# Fitting an antibody to a charged, partly greasy site

How do you grip a surface where carboxylates and hydrophobic side chains sit side by side? Covering the greasy groups is rewarding, but it risks taking water away from the charges next door, which then need new partners. That is the problem posed by our target, a bacterial DUF86 domain-containing protein.

Here is the target: MQRKTAKYLEDIREAAAAIREFVSGRSLADYRCDAMMRSAVERKFEIIGEAVRRIAAHDPETAARIGDQGRIISFRNVLIHGYDLIDDDEVWRVIHDHLPQLESDIGELLSGK

And here is our starting antibody Fv: VH: DVQLQESGPSLVKPSQTLSLTCSVTGDSVTNRAWSWIRKFPGNRLEYMGYVRNEGSFGYNPSLKSRISITRDTSKNQYYLDLNSVTTEDTATYYCANSARGYWGQGTLVTVSA VL: DIVLTQSPATLSVTPGNSVSLSCRASQSIFDLIHWYQQKSHESPRLLIKYASTLASGIPSRFSGSGSGTDFTLSINSVETEDFGMYFCQQAYTRSLTFGGGTKLEIK

Every structure I describe is computed, and every verdict on binding comes from a calculation on the modelled interface, with nothing measured.

Antibody residues carry HC or LC, for heavy or light chain, and are numbered sequentially along each. Residues without a prefix belong to the target. The site is mostly helical, with a short loop at I86 and D87. Each design is built on, and compared with, the best one so far, which I call the template.

## The heavy chain around L85

We begin with HC N31->H + HC A99->Y. The asparagine, in CDR-H1, rests against the target's R32, and the alanine, in CDR-H3, against L85. Predicted binding is improved, and this becomes the template.

The histidine keeps the contact with R32, while the tyrosine reaches beyond L85 to I86 and E90. Elsewhere, HC R32 gains a salt bridge to D87, and HC R52 loses its bridges to E42 and D88. The ring's wider coverage plausibly helps, though we cannot separate the two changes.

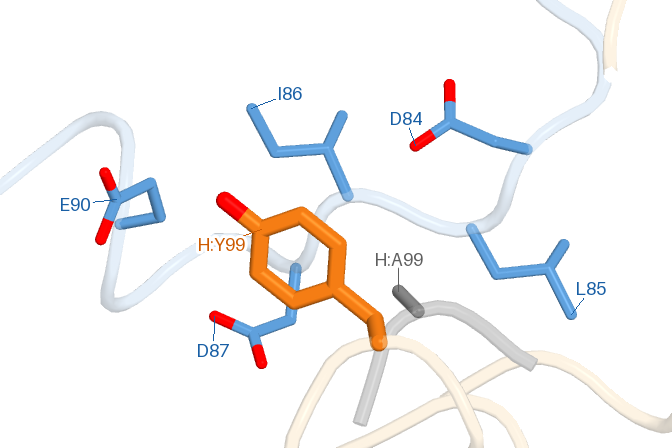
HC A99->Y beside target residues D84, L85, I86, D87 and E90, with the old side chain gray, the new one orange and the target blue. Only one of the repeated predictions is pictured each time, with dashes for its possible hydrogen bonds; the text follows the consensus of the predictions, so the two can differ.

## The CDR2 loops and the base of CDR-L3

Next comes LC T53->R + LC L96->M. The threonine, in CDR-L2, has no lasting contact, while the leucine, in CDR-L3, lies against Y83 and D84. The calculation strongly disfavors the pair. No reliable pose emerges, so there are no new contacts to inspect. A flexible methionine may fill the leucine's space poorly, or the added charge may be responsible.

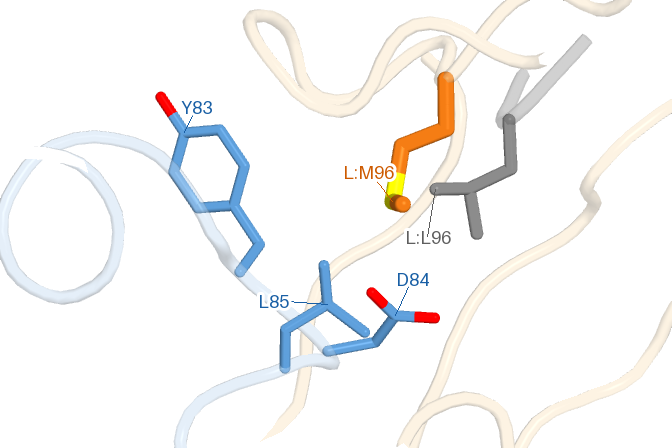
LC L96->M with target residues Y83, D84 and L85.

Now take HC Y50->I + LC S52->D. This tyrosine, in CDR-H2, leans on L85, and the serine, in CDR-L2, makes no consistent contact. Predicted binding is sharply reduced, and the model cannot place the antibody with confidence. Losing the broad ring is a natural suspect, although adding a carboxylate against an acidic site could also cost something.

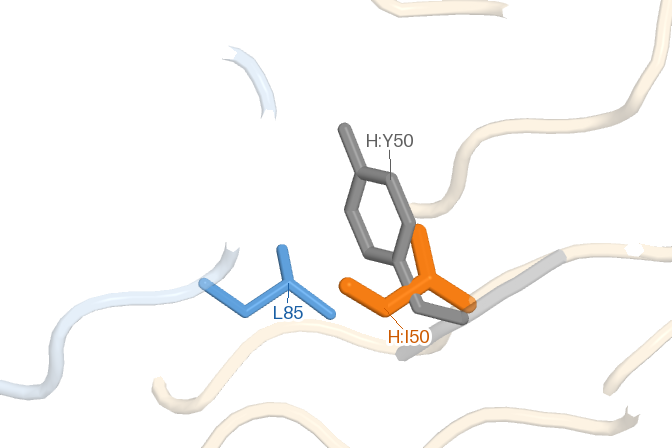
HC Y50->I near the target's L85, overlaid on the template's pose.

## Partners for the aspartates

Our next design is HC R32->K + LC L96->H. The arginine bridges to D87 and D89, but also sits close to the target's own R32, a like charge. The leucine again lies against Y83 and D84. These changes are favored by the calculation, and both enter the template.

The lysine keeps the D89 bridge, with the close approach to R32 gone in this model. The histidine hydrogen-bonds to D84 and touches L85, suggesting that a polar ring suits a spot where charge meets grease. HC R52 also gains hydrogen bonds to the backbone of D84 and I86, while HC Y99 loses touch with E90.

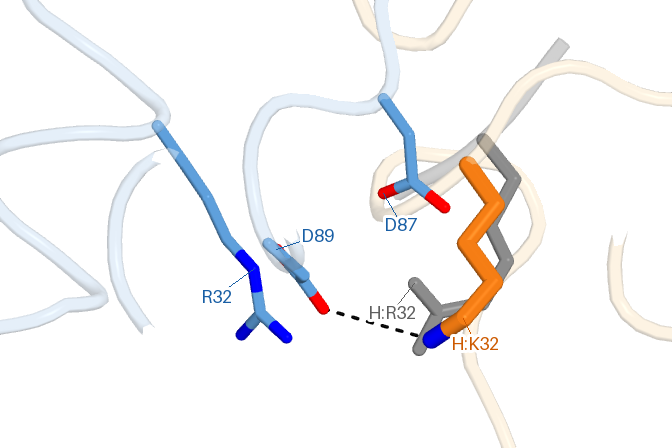
HC R32->K with target residues R32, D87 and D89.

## The light chain against V78 and H81

Consider LC F30->G + LC Y50->W. The phenylalanine, in CDR-L1, sits against H81, and the tyrosine, in CDR-L2, against V78. The combination is predicted to be very harmful, leaving no dependable pose. Glycine removes a ring and loosens the backbone, while tryptophan demands more room, so either could upset the fit.

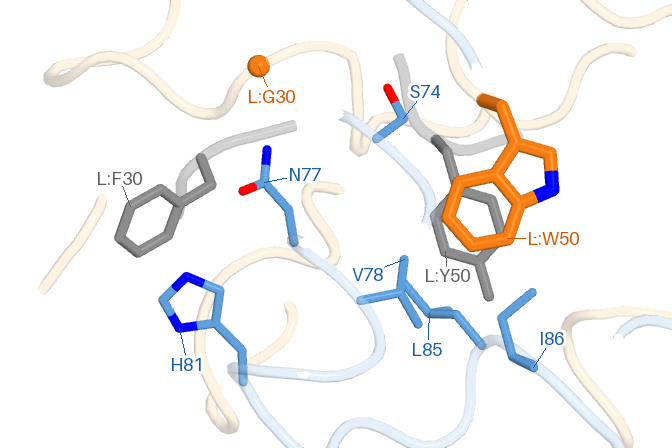
LC F30->G + LC Y50->W with target residues S74, N77, V78, H81, L85 and I86.

## CDR-H2 at D84 and L85

What about HC K32->N + HC Y50->K? The lysine holds the bridge to D89. The tyrosine now covers D84 and L85 and hydrogen-bonds to the D84 backbone. Predicted binding is greatly reduced, and the complex is too uncertain to read. Asparagine cannot form a salt bridge, and lysine, however tempting beside an aspartate, probably replaces the ring's flat surface badly.

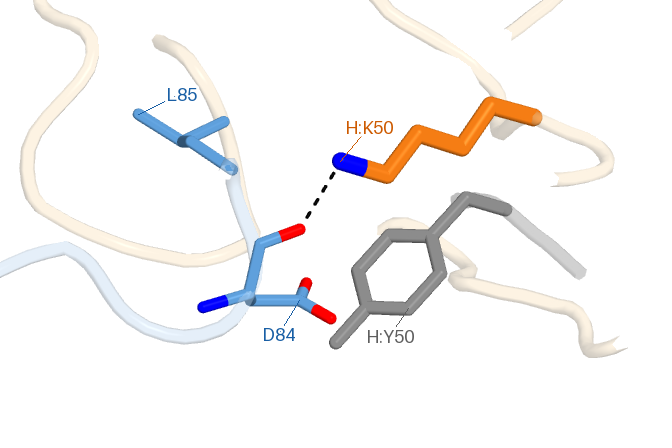
HC Y50->K with target residues D84 and L85.

Then we have HC Y50->I + LC D31->Q. The tyrosine has those same contacts, and the aspartate, in CDR-L1, hydrogen-bonds to S74 and N77. This design is heavily disfavored by the calculation, with no trustworthy placement. Isoleucine here has now fared badly with two different partners, which points toward the lost tyrosine. The longer glutamine may also overshoot the aspartate's hydrogen bonds.

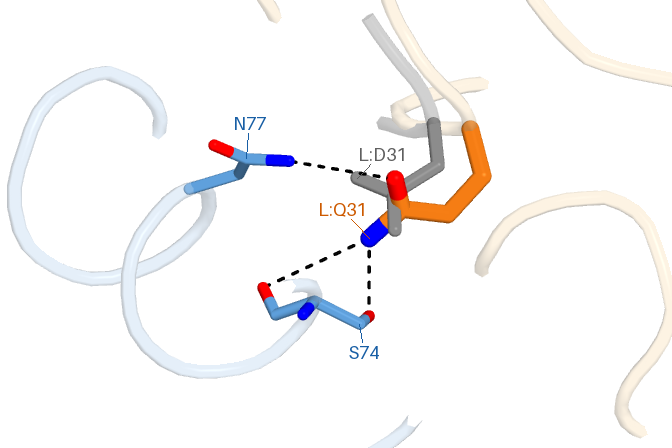
LC D31->Q with target residues S74 and N77.

## The CDR3 loops at D87 and H81

In HC R100->H + LC A91->Y, we replace a CDR-H3 arginine that bridges to D87 and a CDR-L3 alanine that just grazes H81 and G82. The changes are predicted to be harmful, so the template stays.

The histidine touches D87 and hydrogen-bonds to it, but the salt bridge is gone. The new tyrosine reaches L85, while HC Y50 loses that contact, and HC D27 comes near the like-charged D89. Giving up a full positive charge at this acidic patch is a likely cost, and the bulky ring may displace its neighbors.

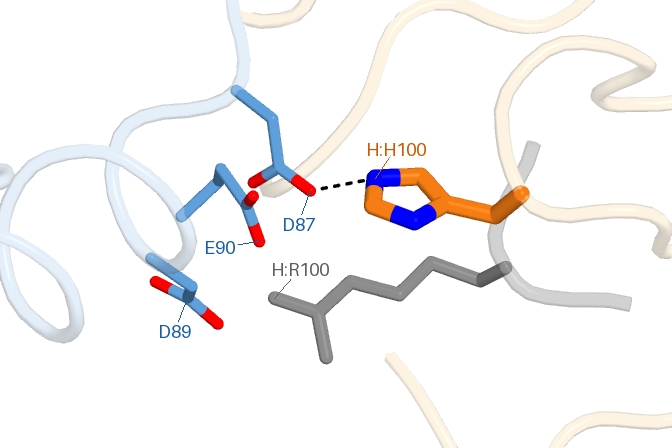
HC R100->H with target residues D87, D89 and E90.

## Polar contacts at R32, D84 and D88

Now try HC H31->G + LC H96->L. The heavy-chain histidine lies against R32 and hydrogen-bonds to it, and the light-chain one meets D84 and L85. Here predicted binding is much reduced, and no convincing pose is found. Both side-chain hydrogen bonds become impossible. Since leucine served at LC 96 in earlier templates, I suspect the glycine or the combination.

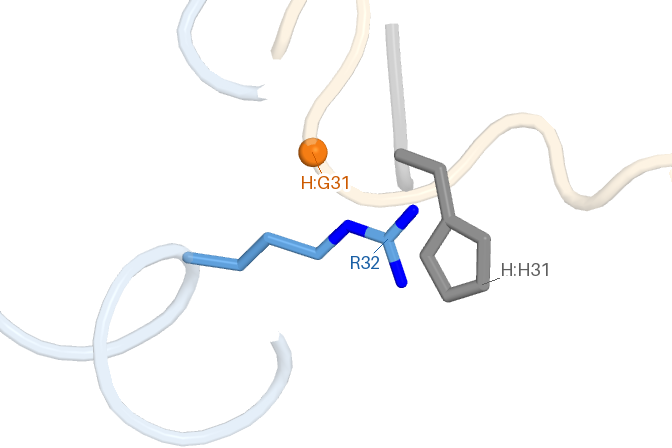
HC H31->G near the target's R32, overlaid on the template's pose.

The next pair is HC K32->R + HC N53->F. The lysine bridges to D89, and the asparagine, in CDR-H2, hydrogen-bonds to D88. The calculation comes down strongly against this design and yields no reliable complex. Arginine was accommodated earlier, so phenylalanine is the likelier cause: it could cover a carboxylate while offering no hydrogen bond.

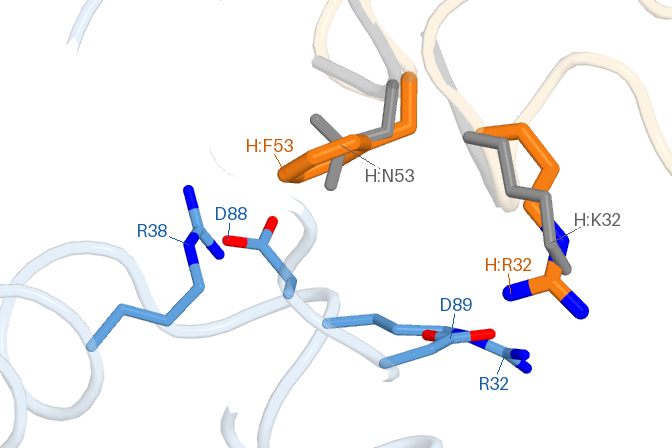
HC K32->R + HC N53->F with target residues R32, R38, D88 and D89, overlaid on the template's pose.

## Close packing from H81 to L85

We turn to HC N53->S + LC L32->V. The asparagine is D88's partner, and the leucine, in CDR-L1, nestles against N77, V78 and H81. These substitutions are predicted to do substantial harm, and the pose becomes uncertain. Each preserves the chemistry but shortens the side chain, so perhaps one or both no longer reach.

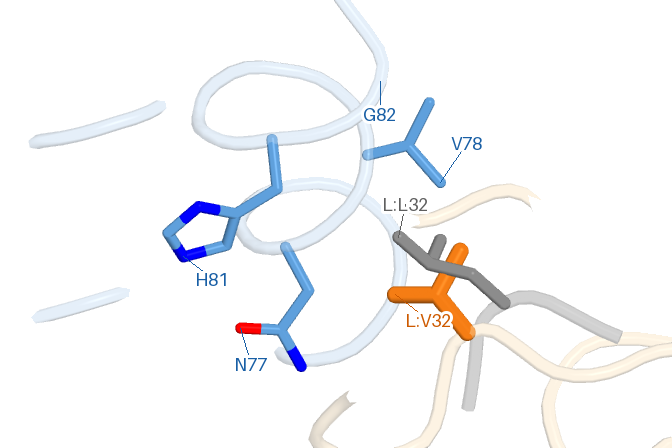
LC L32->V with target residues N77, V78, H81 and G82.

With HC A33->S + HC Y50->S, we change a CDR-H1 alanine that only brushes L85 and the tyrosine covering D84 and L85. Predicted binding is severely reduced, with no credible arrangement of the complex. Serine has a hydroxyl but lacks the tyrosine's reach and surface, and two small polar groups probably leave L85 poorly covered.

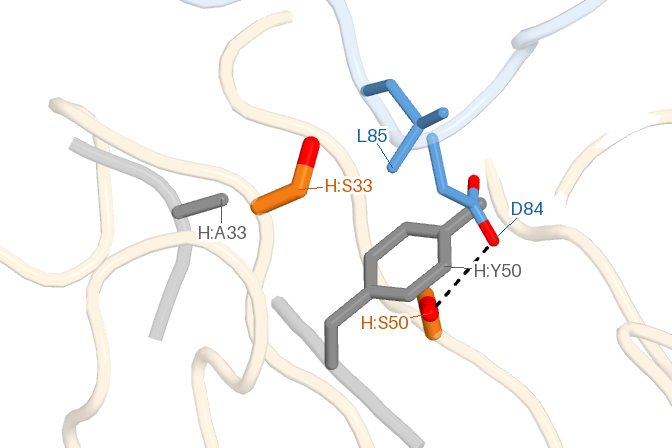
HC A33->S + HC Y50->S with target residues D84 and L85.

Next is LC L32->I + LC Y92->H. The leucine touches N77, V78 and H81, and the tyrosine, in CDR-L3, also rests on H81. The design is strongly disfavored by the calculation and has no well-defined pose. Isoleucine, like valine, branches close to the backbone, which may be the wrong shape here. The smaller ring at LC 92 could matter just as much.

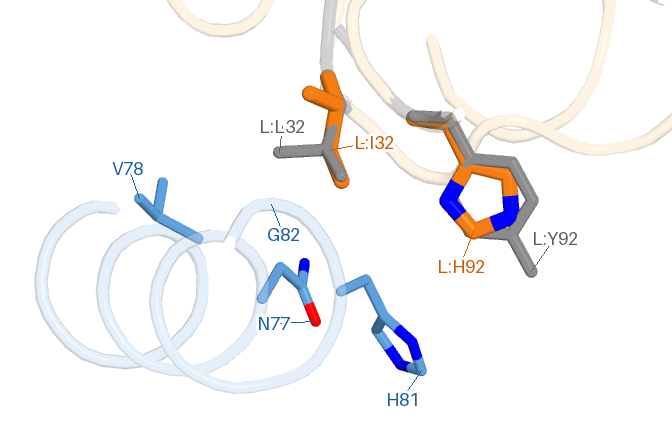
LC L32->I + LC Y92->H with target residues N77, V78, H81 and G82, overlaid on the template's pose.

## The CDR3 loops around L85 and I86

Now consider HC S98->L + LC A91->L. The serine, in CDR-H3, has no persistent contact, and the alanine skims H81 and G82. The pair is predicted to be helpful, and we carry both changes forward.

HC L98 settles against L85, while LC L91 only lightly touches H81, G82 and L85. HC A33 closes in on L85 as HC Y99 leaves it. HC H31 loses its hydrogen bond to R32, and HC R52 gains one to the Y83 backbone. A snugger hydrophobic enclosure of L85 is the likely benefit, though neither leucine is tested alone.

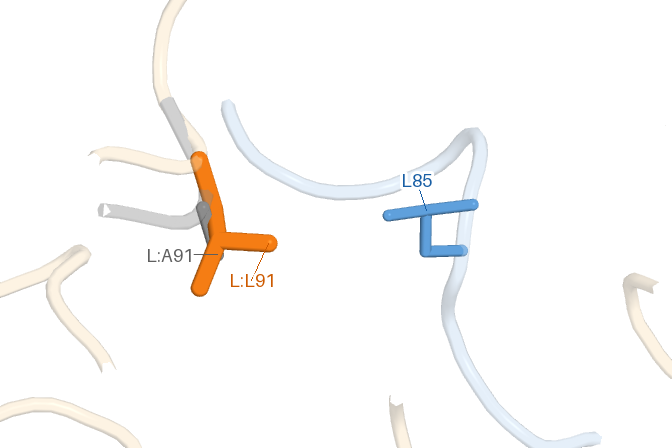
LC A91->L beside the target's L85.

Take HC Y99->A + LC F30->S. The tyrosine now spans I86, D87 and E90, and the phenylalanine lies against N77 and H81. Predicted binding is reduced, and we keep the template. The alanine barely reaches L85, and the serine barely reaches N77. HC Y50 also loses L85, and HC R52 loses D84. Removing both rings seems to weaken the packing and unsettle the contacts between them.

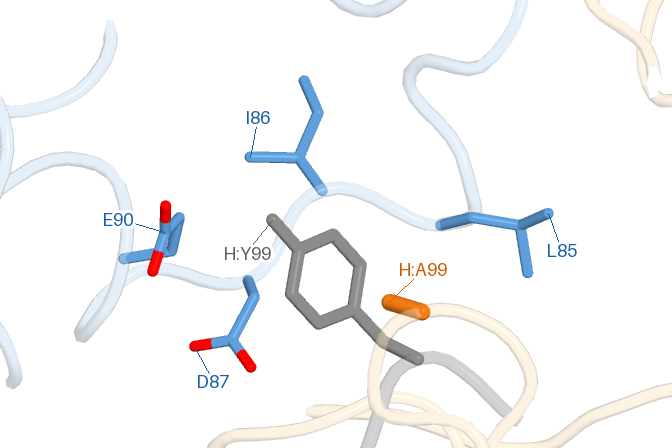
HC Y99->A with target residues L85, I86, D87 and E90.

## What this site asks for

The best design overall carries HC N31->H + HC R32->K + HC S98->L + HC A99->Y + LC A91->L + LC L96->H. Its predicted binding is greatly improved over the start, although the modelled interface is only moderately confident.

Here is its sequence: VH: DVQLQESGPSLVKPSQTLSLTCSVTGDSVTHKAWSWIRKFPGNRLEYMGYVRNEGSFGYNPSLKSRISITRDTSKNQYYLDLNSVTTEDTATYYCANLYRGYWGQGTLVTVSA VL: DIVLTQSPATLSVTPGNSVSLSCRASQSIFDLIHWYQQKSHESPRLLIKYASTLASGIPSRFSGSGSGTDFTLSINSVETEDFGMYFCQQLYTRSHTFGGGTKLEIK

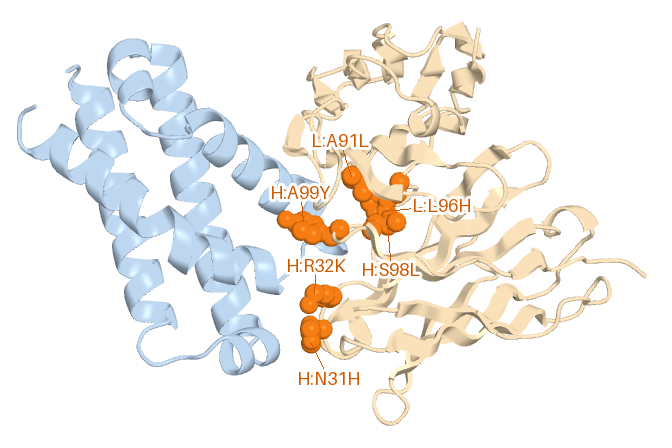
The whole final complex, with the target pale blue, the antibody pale orange and the side chains that differ from the start as orange spheres.

Every design changes two positions, so these lessons are inferences. The predictions favor enclosing L85, with leucine at HC 98 and tyrosine at HC 50, and covering I86 with tyrosine at HC 99. Around that core, they favor a partner for each aspartate: LC H96 and LC R94 for D84, HC R100 for D87, HC R52 and HC N53 for D88, and HC K32 for D89. On the neighboring helical surface, they favor keeping LC F30, LC L32, LC Y50 and LC Y92 against V78 and H81, with LC D31 hydrogen-bonding to S74 and N77.

They disfavor designs that shrink the contacting rings, give up salt bridges, put a greasy group in place of D88's partner, or swap LC L32 for a side chain branched near the backbone. In these models, the site wants close hydrophobic packing with its charges still provided for.